This site on a rhodanese domain-containing protein from Oceanimonas poses a problem of mixed chemistry. Its helices expose alanine, methionine and leucine side chains next to histidines, arginines and a glutamate, so a binder meets oily and charged groups within a short distance. The starting design is a helical minibinder of 66 residues. All structures and outcomes here are computed: a prediction of the interface decides each verdict, and nothing is measured.

Target sequence: MNARLLPLLLTLTTPLMAAEPVSEDANRRGPVWVDVRSAEEYQQDHLPGAVLIPHTHIARGVTERFPNRETRINLYGQDGRRSRMAMEALQALGYHRVEDFGSLSALRGSAPPAPSPRLQPAGHTLPAR

Starting binder: MEKAYDYFKGLLKGDPESMKKFIELYKKADPEEKEFVYEDLQDMLGIPEYREAFLKVMKELKKIKQ

At the start, binder helix 3 makes most of the contacts, through E32, F36, E39, D43 and M44, while helix 1 contributes Y5 and F8. Target residues are labelled as such, and all others belong to the binder. Each variant is compared with the parent sequence, meaning the best design so far, and its substitutions are kept only if it improves on that design.

## Variant 1

The bottom line on L11A+K28E is much poorer predicted binding. Neither L11 in helix 1 nor K28 in helix 2 has a consistent target contact, yet the variant cannot be placed reliably. The contacts do not explain this, though a shorter side chain or a reversed charge could disturb the binder's own fold.

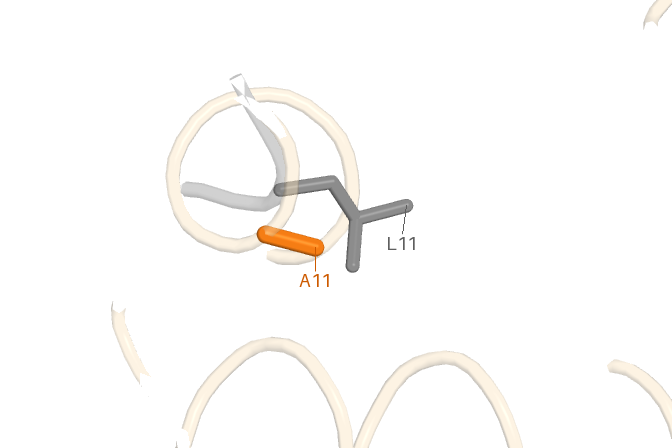
L11A is overlaid on the parent's pose, old side chain gray and new one orange, with no target residue (blue in other views) near enough to draw. The close-ups each come from a single predicted structure, whose polar contacts are dashed; the description keeps to bonds found in a majority of the models.

## Variant 2

In summary, E39A+G46Y is a predicted setback. In the parent's helix 3, E39 rests against target T56 and G46 grazes target R60, whereas the variant's position is uncertain. A bulky ring replacing glycine may be hard to accommodate, but the two substitutions are not tested separately.

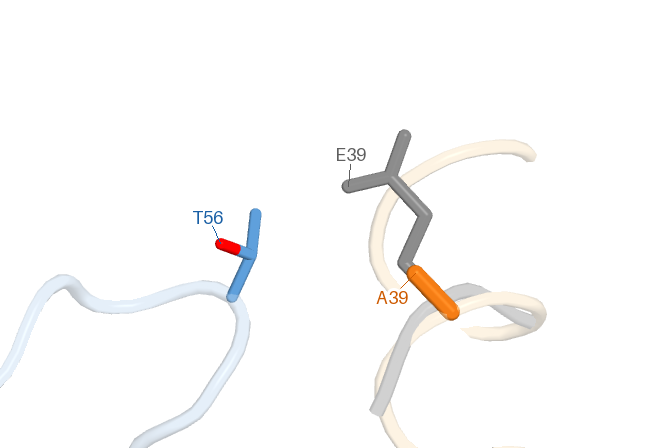
E39A is shown with target T56.

## Variant 3

E39A+D40L is about neutral for predicted binding. A39 still meets target T56, so that contact does not need glutamate. D40 brushes target residues H55 to A59 and A89, and L40 stays similarly loose. D43 trades its hydrogen bond to target H57 for one to the backbone of target R60, while F8 loses target L93 and F36 loses target I58. Gains and losses may cancel, and the parent sequence stands.

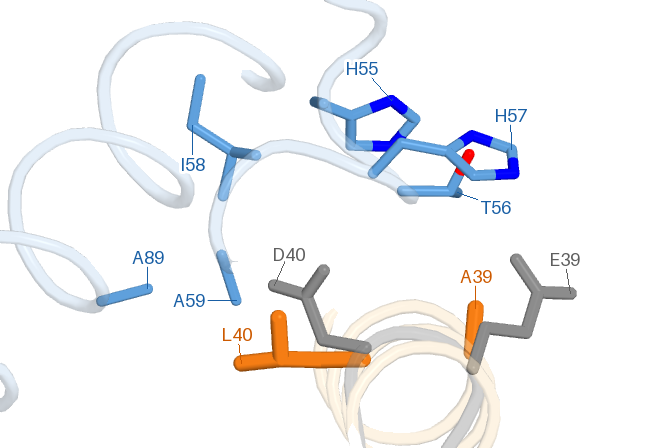
D40L and E39A are shown with target H55 to A59 and A89.

## Variant 4

With K3R+Y5K+E39R+M44V, the binder is predicted to hold the target far more loosely. No dependable complex emerges. In the parent, K3 already lies near the like charge of target R84, Y5 covers target A89, E39 meets target T56, and M44 lies against target A59 and R60. Adding positive charge near an arginine-rich surface while reducing nonpolar cover is a plausible cause.

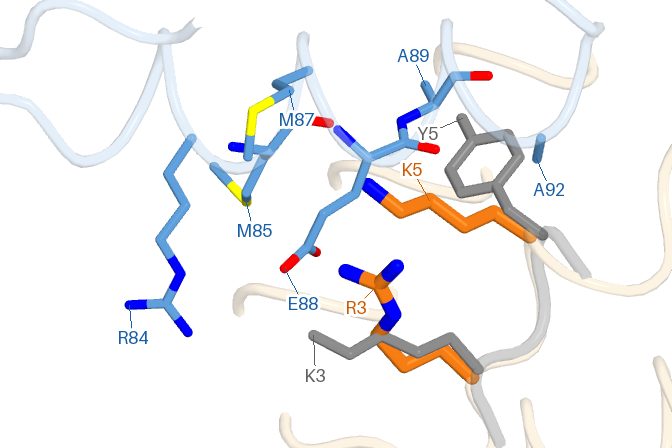
Y5K and K3R are overlaid on the parent's pose near target R84, M85, E88 and A89.

## Variant 5

For E39L+D43Q, the bottom line is much weaker modelled binding. The parent's D43 hydrogen-bonds to target H57 and lies against target R60, with E39 nearby on target T56. The variant finds no settled position. Losing two negative charges near an arginine could be responsible, as could the longer side chain at 43.

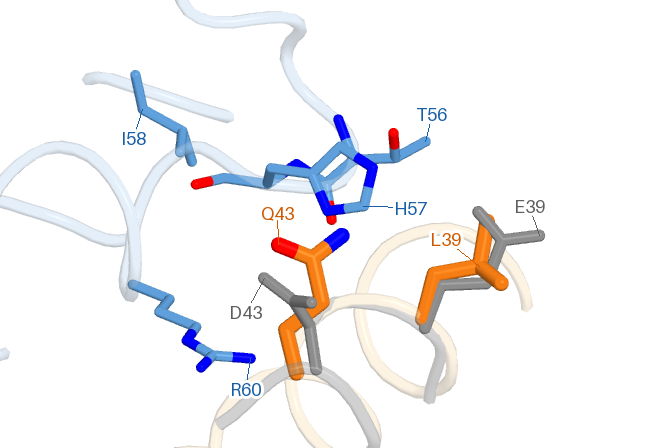
D43Q and E39L are overlaid on the parent's pose with target T56, H57, I58 and R60.

## Variant 6

Y5L+M44Q amounts to a large computed setback. Y5 covers target A89 and M44 meets target A59 and R60 in the parent, but the variant's contacts are too uncertain to read. A polar amide probably suits an alanine methyl group less well than methionine does, although the lost ring at 5 may also matter.

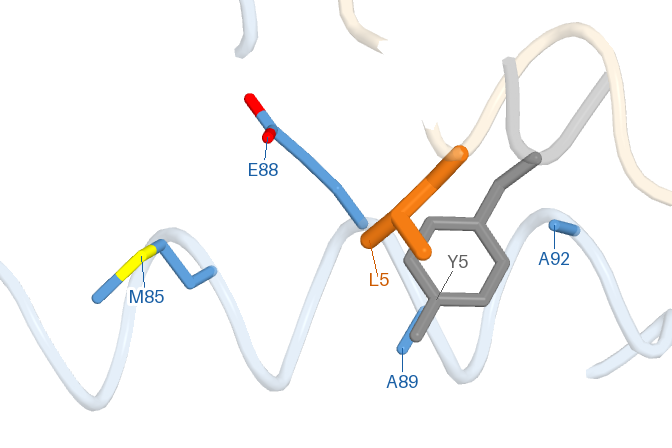
Y5L is shown with target M85, E88, A89 and A92.

## Variant 7

E39S+G46D is unfavorable for predicted binding. It shortens the side chain on target T56 and puts an acid where glycine skims target R60. That might look like a chance for a salt bridge, but the prediction offers no reliable arrangement to support one. Serine and aspartate are both modest helix formers, so an effect on helix 3 is possible.

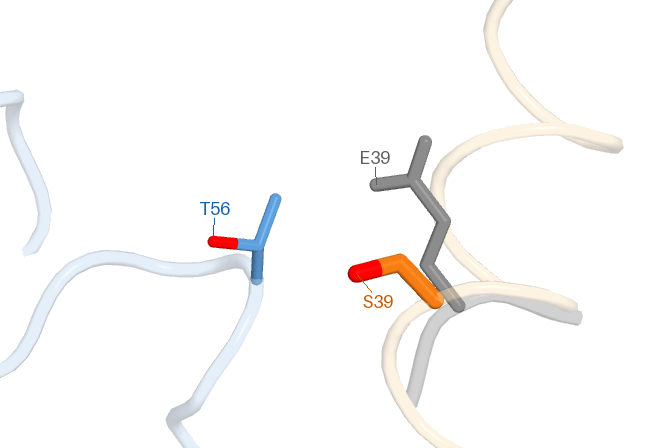
E39S is shown beside target T56.

## Variant 8

With Y5V+E39G, the binder is expected to bind much like the parent sequence. V5 keeps target A89 and adds target E88, G39 retains only a glancing contact with target T56, and F36 gains target A86. New packing may offset what is lost at 39. Neither substitution is kept.

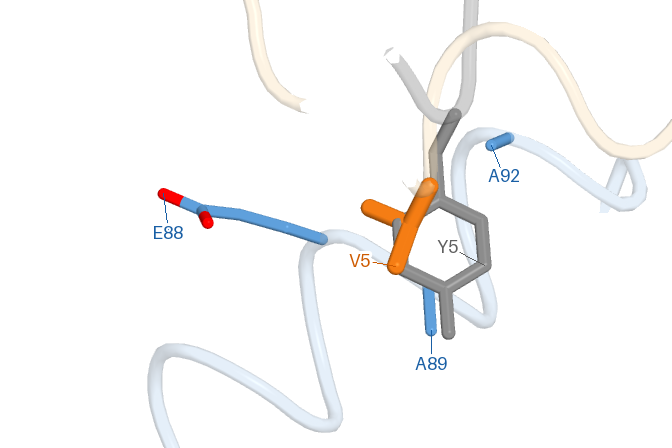
Y5V is shown with target E88, A89 and A92.

## Variant 9

The bottom line on Y5F+D40L+L41V+K62E is improved predicted binding. F5 keeps target A89 and adds target E88, and L40 settles onto target A59, which aspartate only brushed. F8 gains target A92 and M44 gains target L93, though F36 loses target I58. D43 again moves its hydrogen bond from target H57 to the backbone of target R60. Positions 41 and 62 stay off the interface.

Better cover of the nonpolar patch is a reasonable inference, but no single substitution earns the credit, and D40L was also part of neutral variant 3. All four enter the parent sequence.

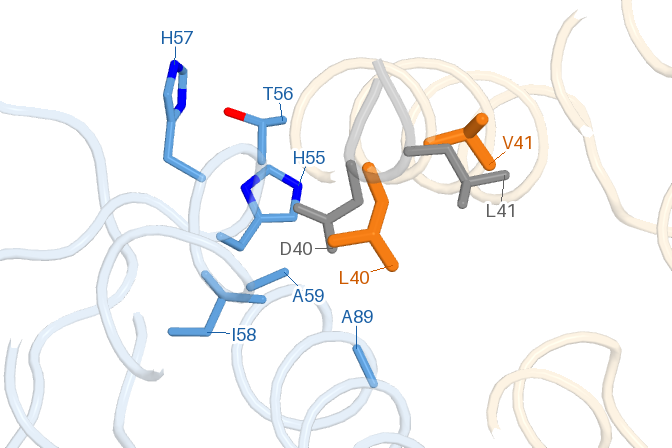
D40L and L41V are shown with target H55 to A59 and A89.

## Variant 10

In summary, E32Q+L40A is a modelled setback. Q32 still touches target R81, but a hydrogen bond replaces the salt bridge. A40 gives up target A59 and only skims target T56, and the D43 hydrogen bond returns to target H57. The lost charge pair, the smaller nonpolar side chain or both could account for the result.

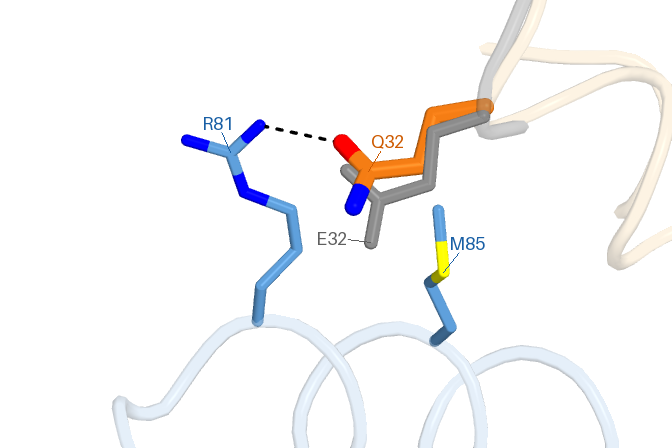
E32Q is shown with target R81 and M85.

## Variant 11

K9Y+L12H+M44R+Y50N is strongly unfavorable for computed binding. In the parent, L12 and M44 share target L93, M44 also covers target A59, K9 grazes target A92, and Y50 in helix 4 hydrogen-bonds to target R69. The variant has no trustworthy placement. Polar and charged groups probably suit the surroundings of target L93 poorly, though the four effects cannot be separated.

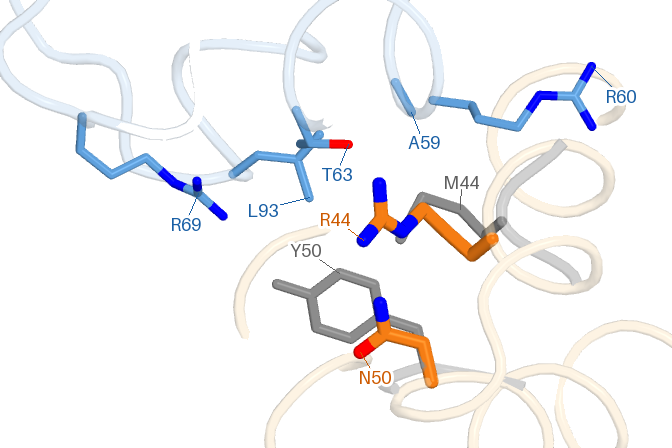
M44R and Y50N are overlaid on the parent's pose with target A59, R60, T63, R69 and L93.

## Variant 12

With F8I+K9P, the binder is predicted to hold the target more tightly. I8 lies against target A92 as F8 did, and P9 touches that residue as lightly as K9 did. These unchanged contacts leave the gain unexplained, although proline might subtly reshape helix 1. Both substitutions are carried forward.

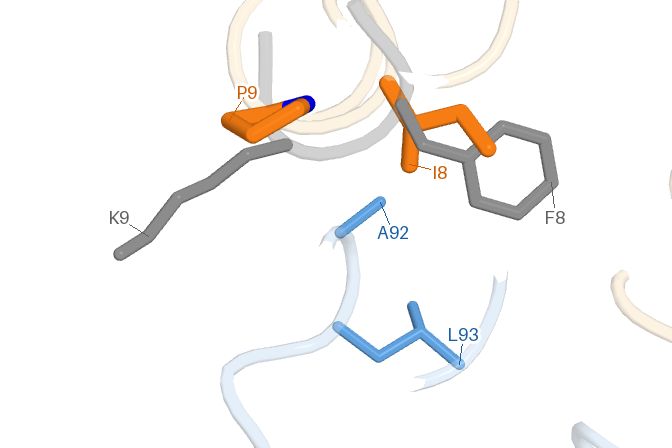
F8I and K9P are shown with target A92 and L93.

## Variant 13

For E39A+K65L, the bottom line is better modelled binding. A39 preserves the contact with target T56, F36 regains target I58, and position 65 in helix 4 stays clear of the interface. Alanine favors helices and may supply all the contact needed here. However, E39A also appears in a losing and a neutral variant, so its own contribution is uncertain. Both substitutions join the parent sequence.

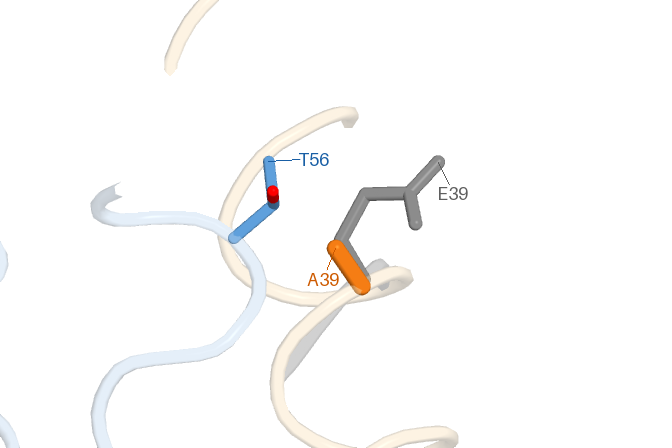
E39A is shown next to target T56.

## Variant 14

V37F+F54M amounts to a predicted improvement. Neither position, in helices 3 and 4 respectively, has a consistent target contact before or after, and F36 even loses target I58. The interface offers no explanation, though packing within the binder may have changed. Both substitutions are kept.

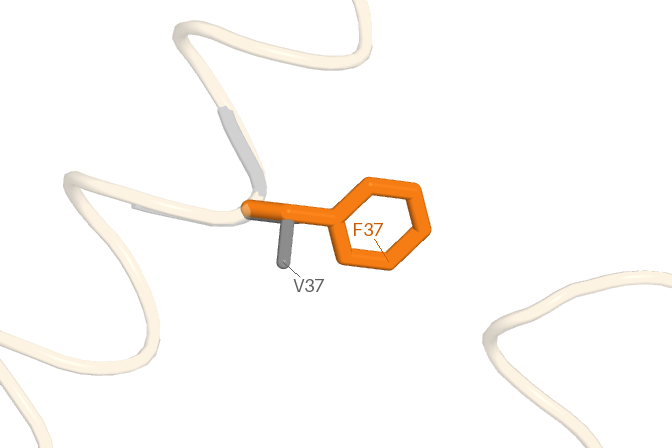
V37F is shown, with no target residue close enough to draw.

## Variant 15

E33I+M44Y+G46Q+Y50W is highly unfavorable for predicted binding. Much of the packing survives: I33 stays on target M85, Y44 on target A59 and L93, and W50 on target L93. Q46 even makes fuller contact with target R60 than glycine did. However, the hydrogen bond from Y50 to target R69 disappears, and I47 loses target A59. The missing hydroxyl or crowding by larger rings may outweigh the added contact.

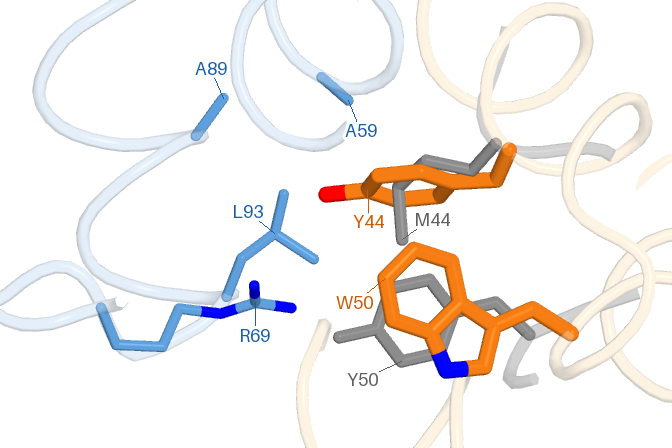
M44Y and Y50W are shown with target A59, R69, A89 and L93.

## Variant 16

With E33N+F36L, the binder is expected to bind far more loosely. N33 keeps target M85 and adds a hydrogen bond to target R81. L36 keeps target H55 and M85 but leaves target A89 for target R81 and R82. Elsewhere, K3 loses its salt bridge with target E88, P9 loses target A92, and E32 leaves target M85 and approaches the like charge of target D79. F37 on target M85 and D43 on target T56 are new contacts. Such widespread changes suggest that the binder shifts to a poorer position.

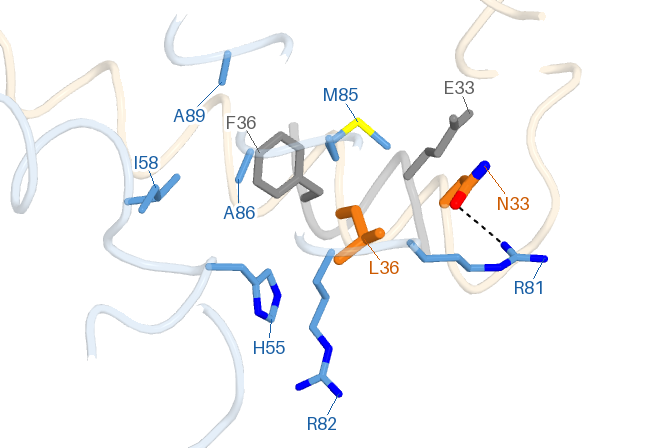
F36L and E33N are shown with target H55, R81, R82, M85 and A89.

## Variant 17

The bottom line on F5N+L12S is much poorer computed binding. F5 spans target M85, E88 and A89, whereas N5 keeps only target E88, to which it hydrogen-bonds. S12 loses the light contact that leucine had with target A92 and L93, and E33 leaves target M85. A new hydrogen bond apparently cannot make up for a more polar face on helix 1.

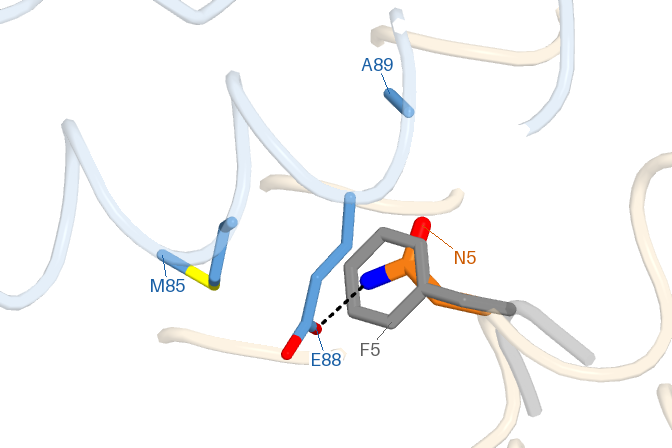
F5N is shown with target M85, E88 and A89.

## The resulting design

The best design is variant 14, which carries Y5F+F8I+K9P+V37F+E39A+D40L+L41V+F54M+K62E+K65L. It is predicted to bind far better than the starting binder, and its interface is modelled with confidence.

Final sequence: MEKAFDYIPGLLKGDPESMKKFIELYKKADPEEKEFFYALVQDMLGIPEYREAMLKVMKELEKILQ

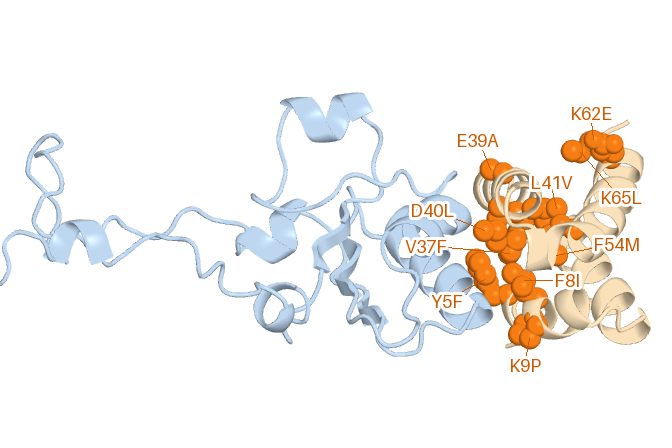
The whole final complex shows the target in pale blue and the binder in pale orange, with side chains that differ from the start as orange spheres.

## What this target wants

The predictions favor a nonpolar center over target A59, M85, A89, A92 and L93. Aromatic F5 and F36 cover target M85 and A89, joined by L40 on the latter. I8 and P9 meet target A92, flexible M44 spans target A59 and L93, and I47 lies over target A59 and R60. A small side chain at 39 is enough for target T56.

Around that center, they favor complementary polar groups. Acidic D30 and E32 pair with target R81, and basic K3 pairs with target E88. D43 hydrogen-bonds to the backbone of target A59 and R60, and Y50 to target R69.

The predictions disfavor variants with polar side chains at 5, 12 or 44, a smaller one at 36, larger rings at 44 and 50, neutral amides at 32 or 43, or extra positive charge facing the target's arginines. Each warning comes from combined substitutions, so none is established for one position alone. Residues away from the interface also deserve care, since changing them moves predicted binding in both directions.